# Mutating a nanobody against the UPF0738 protein AV649_00535

The target was the Bacillaceae UPF0738 protein AV649_00535, or possibly one domain of it: MRKVIQFHKTSVENGVLILHTEQDDLLSGIQAAGQIIADSDRFAFVYLAENEEEYVYLYLEEPMWQDLKSALEKGMPVMARGTERTLELHQFQEELQYLVENIQGNGNYGDEMVAKVEAVFFH

The starting binder was a 125-residue nanobody: QVQLQESGGGLVQPGSSLRLSCAASGFTFDDYPMHWVRQAPGKGPEWVSIITGDIGATNYATSVKGRFSISRDNPSKTLYLQMNSLRPEDSAVYYCARTDPGAGGYSREGGYSYRGQGTQVTVSS

Here is the predicted structure of the unmutated complex.
């Protein structure tokens, strides 16, 4: 069973986009792996993190995509924050840009995912 | 014990399709992201695509956008690459590959823990 971190809100602090989670147990044990992939069935981008034994999937669900677009446009670093730890999601800008360009016009991701990504990132 | 065996390559004309397969054994296939990587003669390895375990999250190289599709069948422990609209530039040995957690960078940086022996794809008139 895969391990997933979900984020319940976002905020901007001193030019940094903060993704907030209450899943401190998972957040405390991981390092950022610097890659973003697409989960078309959940309409989410997924940032990969890891510990020495397994991958942990940071879900970037559709309601936050406008904030992600704003962060991309402004070159803002992105961080995941729990109650005791903040984790920098390195390579976020480059990886997100690469992924949304890969999805644009690409039926491999399914028509609905493509339409949702295009509506946010390419208008 | 980890074994990856590619098949399905061949000599085809431009515009053709091919479907590559990769049979996996010796590990819990569902737990690992899997990749396709290719290497043309005289060139370094080029990452092609990733698909994660049971969620099926994906990404593709820009060079294959819209033409290639990665999939997996976890019950049969098989990874696939459907290649459509093939071009001469797609000619390469194609490898399936597995990365392990903690090994460092993914896919596009070439840090694969295991790969198979490859299957040759040649696209020529």
């Amino acid at each position: 069973m895969r391990k997933v971190i979900q984020f319940h809100k976002t905020s901007v602090e001193n030019g940094v986009l903060i993704l907030h989670t209450e899943q401190d147990d998972l957040l405390s044990g991981i390092q950022a792996a610097g890659q973003i992939i697409a989960d078309s069935d959940r309409f989410a981008f997924v940032y990969l993190a890891e510990n020495e034994e397994e991958y942990v999937y940071l879900y970037l669900e559709e309601p936050m995509w406008q904030d992600l677009k704003s962060a991309l446009e402004k070159g803002m670093p992105v961080m995941a924050r729990g109650t005791e730890r903040t984790l920098e999601l390195h390579q976020f800008q480059e990886e997100l840009q690469y992924l949304v360009e890969n999805i644009q016009g690409n039926g491999n991701y399914g028509d609905e995912m493509v339409a949702k990504v295009e509506a946010v990132f390419f208008h | 014990q980890v074994q990856l065996q590619e098949s399905g390559g061949g000599l085809v004309q431009p515009g053709s399709s091919l479907r590559l397969s990769c049979a996996a054994s010796g590990f819990t296939f569902d737990d690992y992201p899997m990749h396709w990587v290719r290497q043309a003669p005289g060139k370094g390895p080029e990452w092609v695509s990733i698909i994660t375990g049971d969620i099926g999250a994906t990404n593709y190289a820009t060079s294959v956008k819209g033409r290639f599709s990665i999939s997996r069948d976890n019950p049969s422990k098989t990874l696939y690459l459907q290649m459509n609209s093939l071009r001469p530039e797609d000619s390469a040995v194609y490898y399936c590959a597995r990365t392990d957690p903690g090994a460092g960078g993914y896919s596009r940086e070439g840090g694969y823990s295991y790969r198979g022996q490859g299957t040759q794809v040649t696209v020529s008139s």

The site spanned strands and an adjoining helical surface. CDR2 lay along target residues Ile36 to Asp39, while the neighbouring framework reached target Tyr98, Asn102 and Tyr109. CDR3 covered target Gln35, Tyr55 and the acidic stretch from Glu50 to Glu54, and formed a salt bridge with Glu95.

All structures, and every verdict on how a mutation affected binding, came from computation rather than experiment. Each design was made from and compared with the best so far, called the reference. Numbering is sequential along each chain and follows no antibody scheme.

## 1. Y106N and S107T

Predicted affinity increased with the CDR3 mutations Y106N and S107T. Binder Tyr106 had rested against target Gln35, Leu48 and Tyr55. The smaller asparagine stayed against Gln35 and hydrogen-bonded to target Glu95 and the Gly34 backbone, while Thr107 preserved serine's bond to Gln35. The backbones of binder Gly102 and Gly104 also gained bonds to target Asn51 and Glu50, respectively. Trading aromatic bulk for polar contacts may have seated the loop better. Both mutations were carried forward.

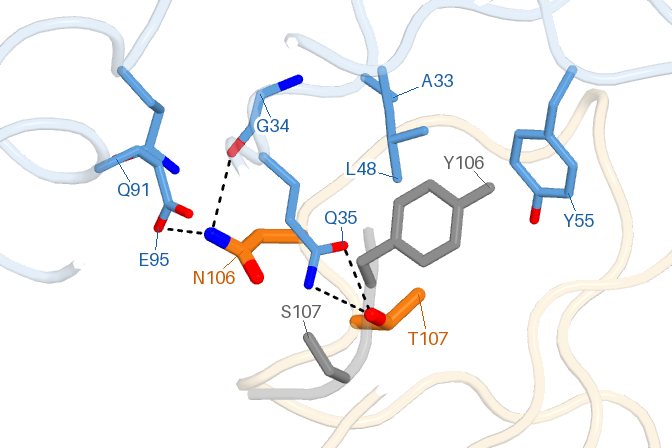
Y106N and S107T near target Gly34, Gln35, Tyr55 and Glu95, with old side chains gray, new ones orange and target residues blue. Throughout, dashed lines are the polar contacts of just the one model drawn; the text follows the consensus of the predictions, so the two can differ.

## 2. G56Y, P101D and R108H

Together, G56Y, P101D and R108H were predicted to be severely damaging. The nanobody could not be placed reliably, so only the old contacts offered clues. Binder Pro101 had lain against target Glu53, Glu54 and Tyr55, where aspartate might be repelled. Binder Arg108 had supplied the salt bridge to target Glu95, which a mostly neutral histidine would struggle to replace. Tyrosine at 56 might also have crowded target Ala38. The reference was kept.

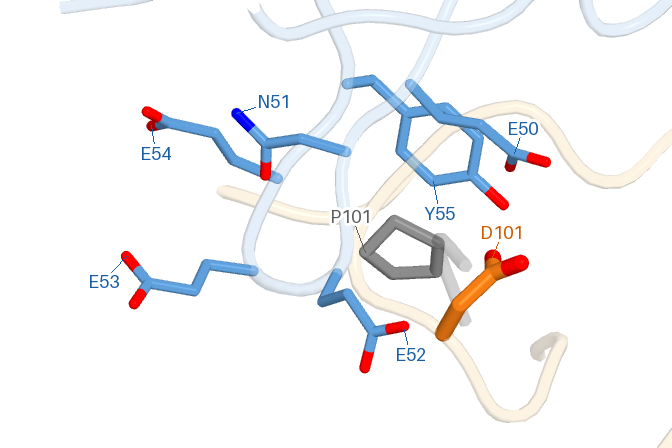
P101D laid onto the earlier design's pose, beside target residues Glu50 to Tyr55.

## 3. T58K

T58K, in CDR2, was predicted to boost binding and entered the reference. Threonine and lysine made the same main-chain hydrogen bond with target Ala38. The difference appeared next door, where binder Asn59 gained a hydrogen bond to target Tyr109. The benefit may therefore have been indirect, since the lysine side chain found no steady partner.

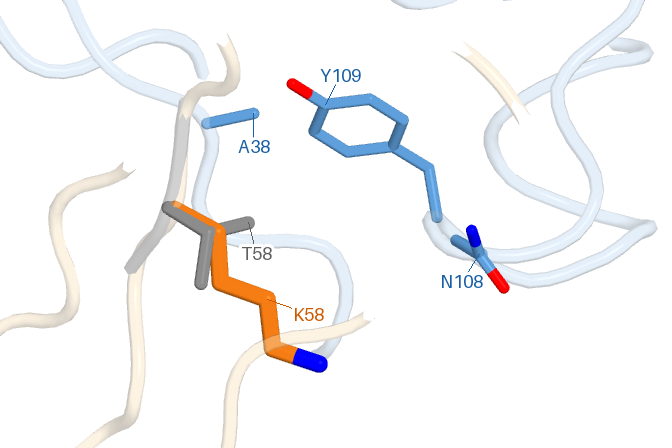
T58K beside target Ala38, Asn108 and Tyr109.

## 4. A103L

A103L left predicted affinity essentially unchanged. Both alanine and leucine at this CDR3 position only grazed target Glu50, so the added hydrophobic surface apparently had little to cover. The mutation was not adopted here.

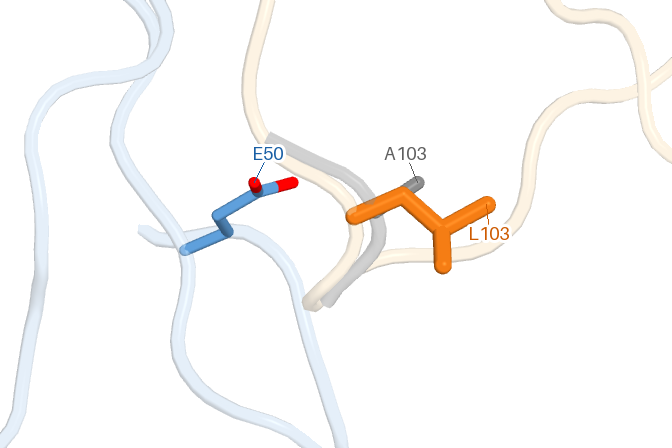
A103L near target Glu50.

## 5. E109R

The CDR3 charge reversal E109R was predicted to be tolerated, without benefit. Glutamate had been in marginal contact with target Gln91, and arginine brushed both Gln91 and Glu95. A positive charge near Glu95 might look attractive, but no new salt bridge formed. The reference stood.

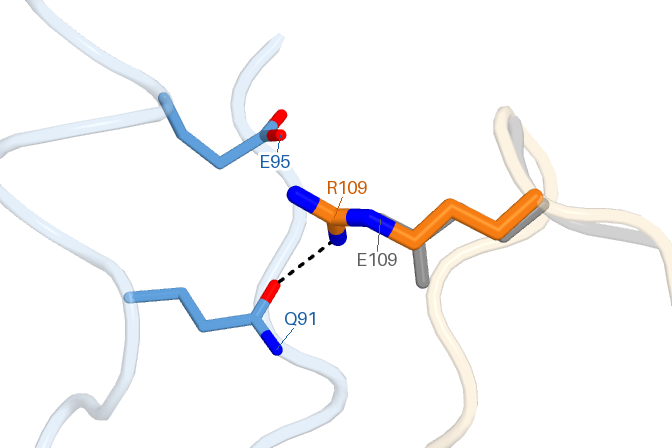
E109R with target Gln91 and Glu95.

## 6. T99I, G104P and G105L

Predicted affinity decreased when T99I, G104P and G105L were combined in CDR3. Ile99 bonded to target Tyr55 through its backbone, where threonine had used its hydroxyl. Proline, which has no amide hydrogen, lost the backbone bond from position 104 to target Glu50, and Leu105 made no lasting contact. Binder Asn106 also let go of target Gly34 and its packing against Gln35, and binder Asp100 lost its bond to Tyr55. Replacing adjacent glycines may have distorted the loop, though no single mutation could be blamed. None was kept.

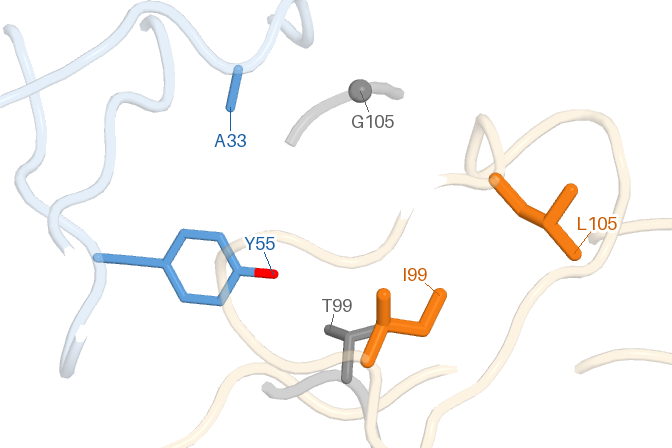
T99I and G105L with target Ala33 and Tyr55.

## 7. F29I, T99R and A103L

The combination of F29I, T99R and A103L was predicted to be advantageous and became the reference. Position 29, in CDR1, had no steady contact before or after, and Leu103 again only skimmed target Glu50. Arg99 made a backbone bond to target Tyr55, binder Asp100 lost its own, and binder Thr107 settled against target Gln35. These small shifts did not clearly explain the gain. As A103L alone had been neutral, the cause probably involved F29I, T99R or an interplay among the mutations.

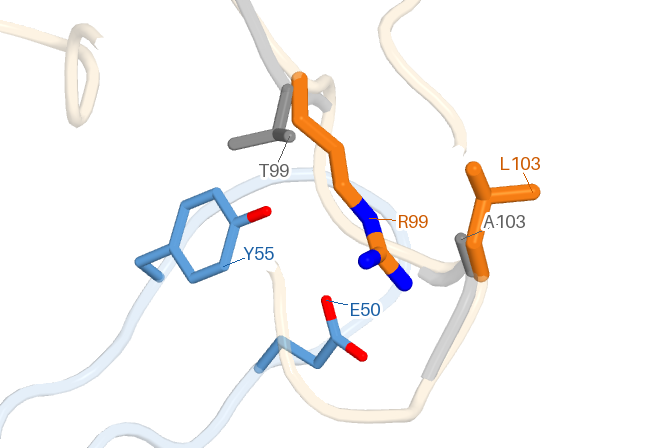
T99R and A103L with target Glu50 and Tyr55.

## 8. K58V

K58V was expected neither to help nor to hurt. Valine retained the main-chain bond with target Ala38 and leaned against target Tyr109. Elsewhere, packing was redistributed, and the binder lost backbone bonds to target Tyr98 and Ala33. Lysine stayed in the reference, although its charge seemed dispensable.

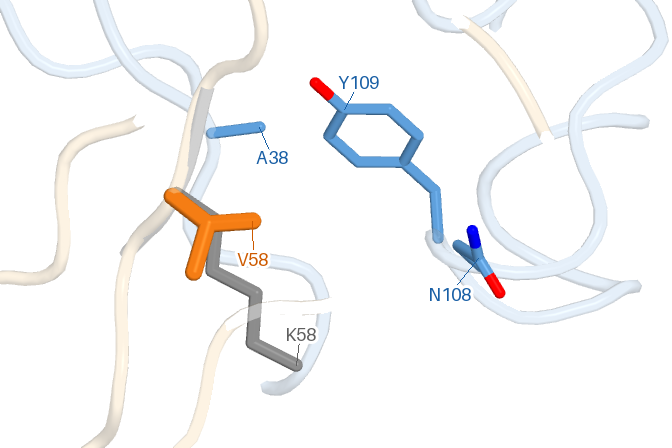
K58V beside target Ala38, Asn108 and Tyr109.

## 9. I55V and G104R

With I55V and G104R, predicted affinity held level. In CDR2, Val55 remained against target Arg2 and exchanged target Tyr59 for Asp39. Arg104 gave up glycine's backbone bond to target Glu50 and found nothing in its place. That bond thus appeared expendable, making its loss alone an unlikely explanation for design 6. Neither mutation was retained.

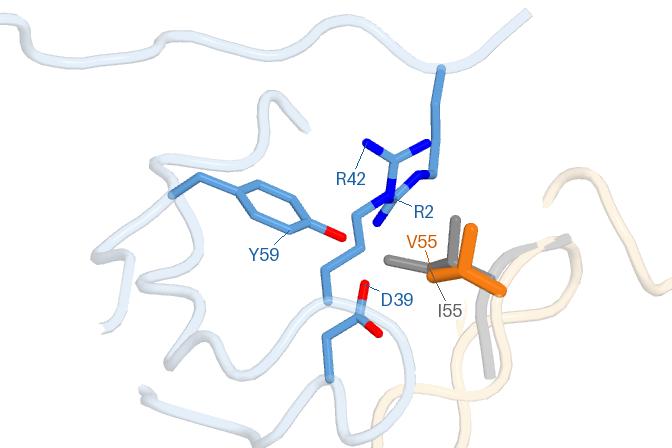
I55V among target Arg2, Asp39, Arg42 and Tyr59.

## 10. P33L and I55V

Pairing P33L with I55V made little difference to predicted binding. Leucine in CDR1 covered target Tyr55 as proline had, while binder Val55 kept target Arg2 but lost Tyr59. Each nonpolar replacement seemed to do much the same job as the original, and the reference did not change.

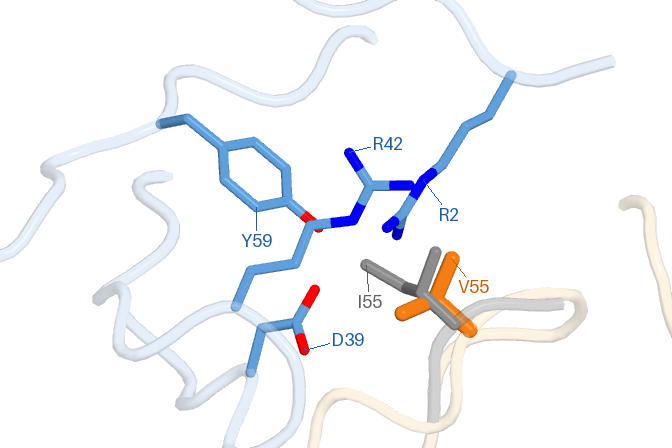
I55V with target Arg2, Asp39, Arg42 and Tyr59.

## 11. G105R

G105R was predicted to be neutral and was set aside. Like glycine, arginine made only glancing contact with target Ala33 and Glu50. The backbones of binder Gly102 and Leu103 gained bonds to target Gln31 and Glu50, respectively, to no net advantage. Position 105 apparently had room for a large side chain.

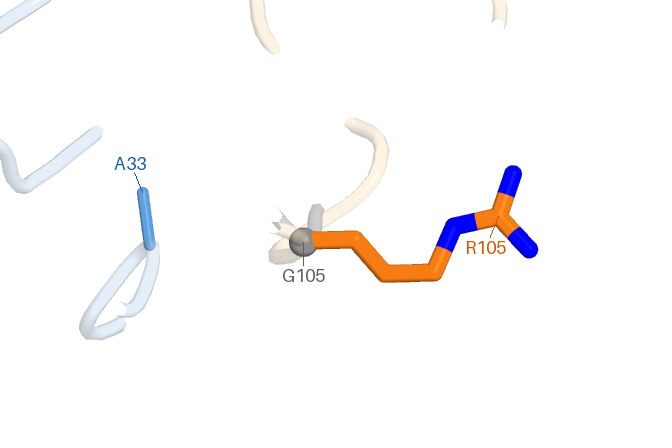
G105R near target Ala33.

## 12. I55T and P101G

I55T and P101G were predicted to be tolerated together, leaving the reference in place. Binder Thr55 traded target Arg2 and Tyr59 for a hydrogen bond to Asp39 and contact with Asp41 and Arg42, a polar patch suited to a hydroxyl. Binder Gly101 lost proline's close fit against target Glu53 to Tyr55. Either gain and loss cancelled or neither mattered much.

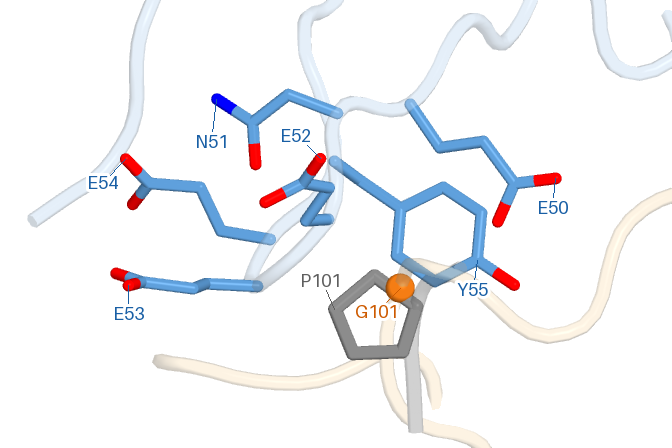
P101G beside target residues Glu50 to Tyr55.

## 13. G102R and T107Q

The pair G102R and T107Q was expected to hurt binding. Binder Gly102 had bonded through its backbone to target Glu50 and Asn51, whereas arginine merely lay against Glu52, despite the complementary charge. The longer Gln107 abandoned threonine's bonds to target Gln35 and reached target Tyr55 instead. Either loss could have loosened CDR3, and both mutations were dropped.

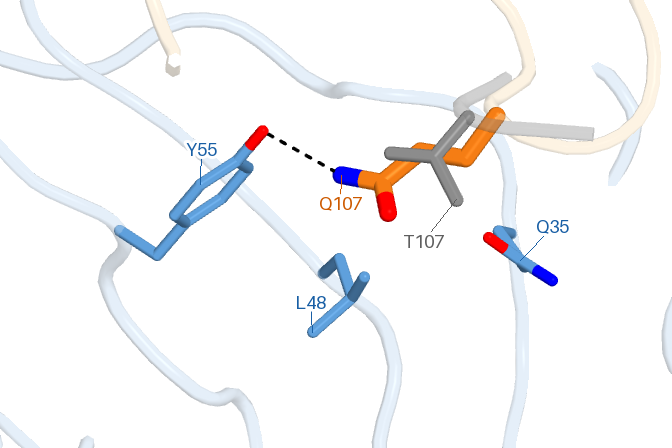
T107Q with target Gln35, Leu48 and Tyr55.

## 14. N59W

N59W, in CDR2, was predicted to diminish binding sharply. Asparagine had hydrogen-bonded to the target's Ile36 backbone and Tyr109 while nestling among Ile37, Tyr98 and Leu99. Tryptophan kept those packing partners and added target Glu95 and Asn102, but forfeited the hydrogen bonds. This spot between strand and helix probably required a compact polar group, for which extra surface was no substitute. The reference kept Asn59.

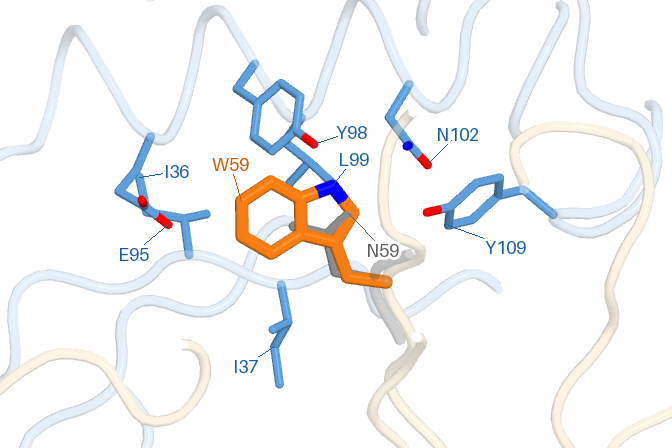
N59W among target Ile36, Ile37, Tyr98, Leu99 and Tyr109.

## 15. T107S

The reversion T107S had no appreciable effect on predicted affinity and was not adopted. Serine preserved the backbone and side-chain bonds to target Gln35, though not threonine's packing. The methyl group thus seemed to add little, pointing to Y106N as the likelier source of the gain in design 1, albeit from a different background.

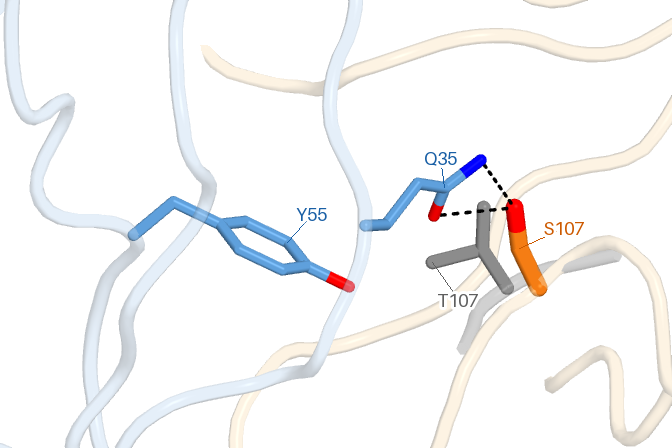
T107S with target Gln35 and Tyr55.

## The final design and what the target wanted

Design 7 was the best overall. It carried F29I, T58K, T99R, A103L, Y106N and S107T, and was predicted to bind far better than the starting nanobody, through a confidently modelled interface.

Its sequence was: QVQLQESGGGLVQPGSSLRLSCAASGFTIDDYPMHWVRQAPGKGPEWVSIITGDIGAKNYATSVKGRFSISRDNPSKTLYLQMNSLRPEDSAVYYCARRDPGLGGNTREGGYSYRGQGTQVTVSS

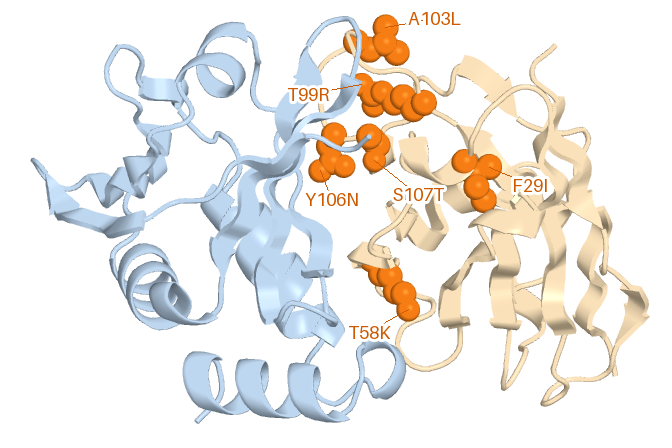
The whole final complex, with the target pale blue, the binder pale orange and side chains that differ from the start as orange spheres.

The predictions favored a binder that satisfied the target's backbone hydrogen-bonding groups. In CDR2, that meant main-chain pairing between position 58 and target Ala38, with lysine or valine serving about equally, and above all a compact amide at 59. Around these, binder Ile50 and Ala57 gave nonpolar cover to target Ile37, and binder Asp54 formed a salt bridge with target Arg2. Framework Tyr60, Thr62, Lys65 and Phe68 held the helical surface. These surrounding positions were never varied.

In CDR3, the predictions favored small residues: glycine at 102 against target Glu50 and Asn51, asparagine at 106 against target Ala33 to Gln35, and serine or threonine at 107 for Gln35. Binder Arg108 paired with target Glu95, and the Arg99 backbone with target Tyr55. Binder positions 33, 55, 103, 105 and 109 were permissive, and simply adding arginine at 104, 105 or 109 near the target's acids brought no predicted gain.

The clearest thing to avoid was a bulky aromatic at 59. Less certainly, because they came in combinations, the predictions also disfavored long side chains at 102 and 107, proline at 104, and the grouping of tyrosine at 56, aspartate at 101 and histidine at 108.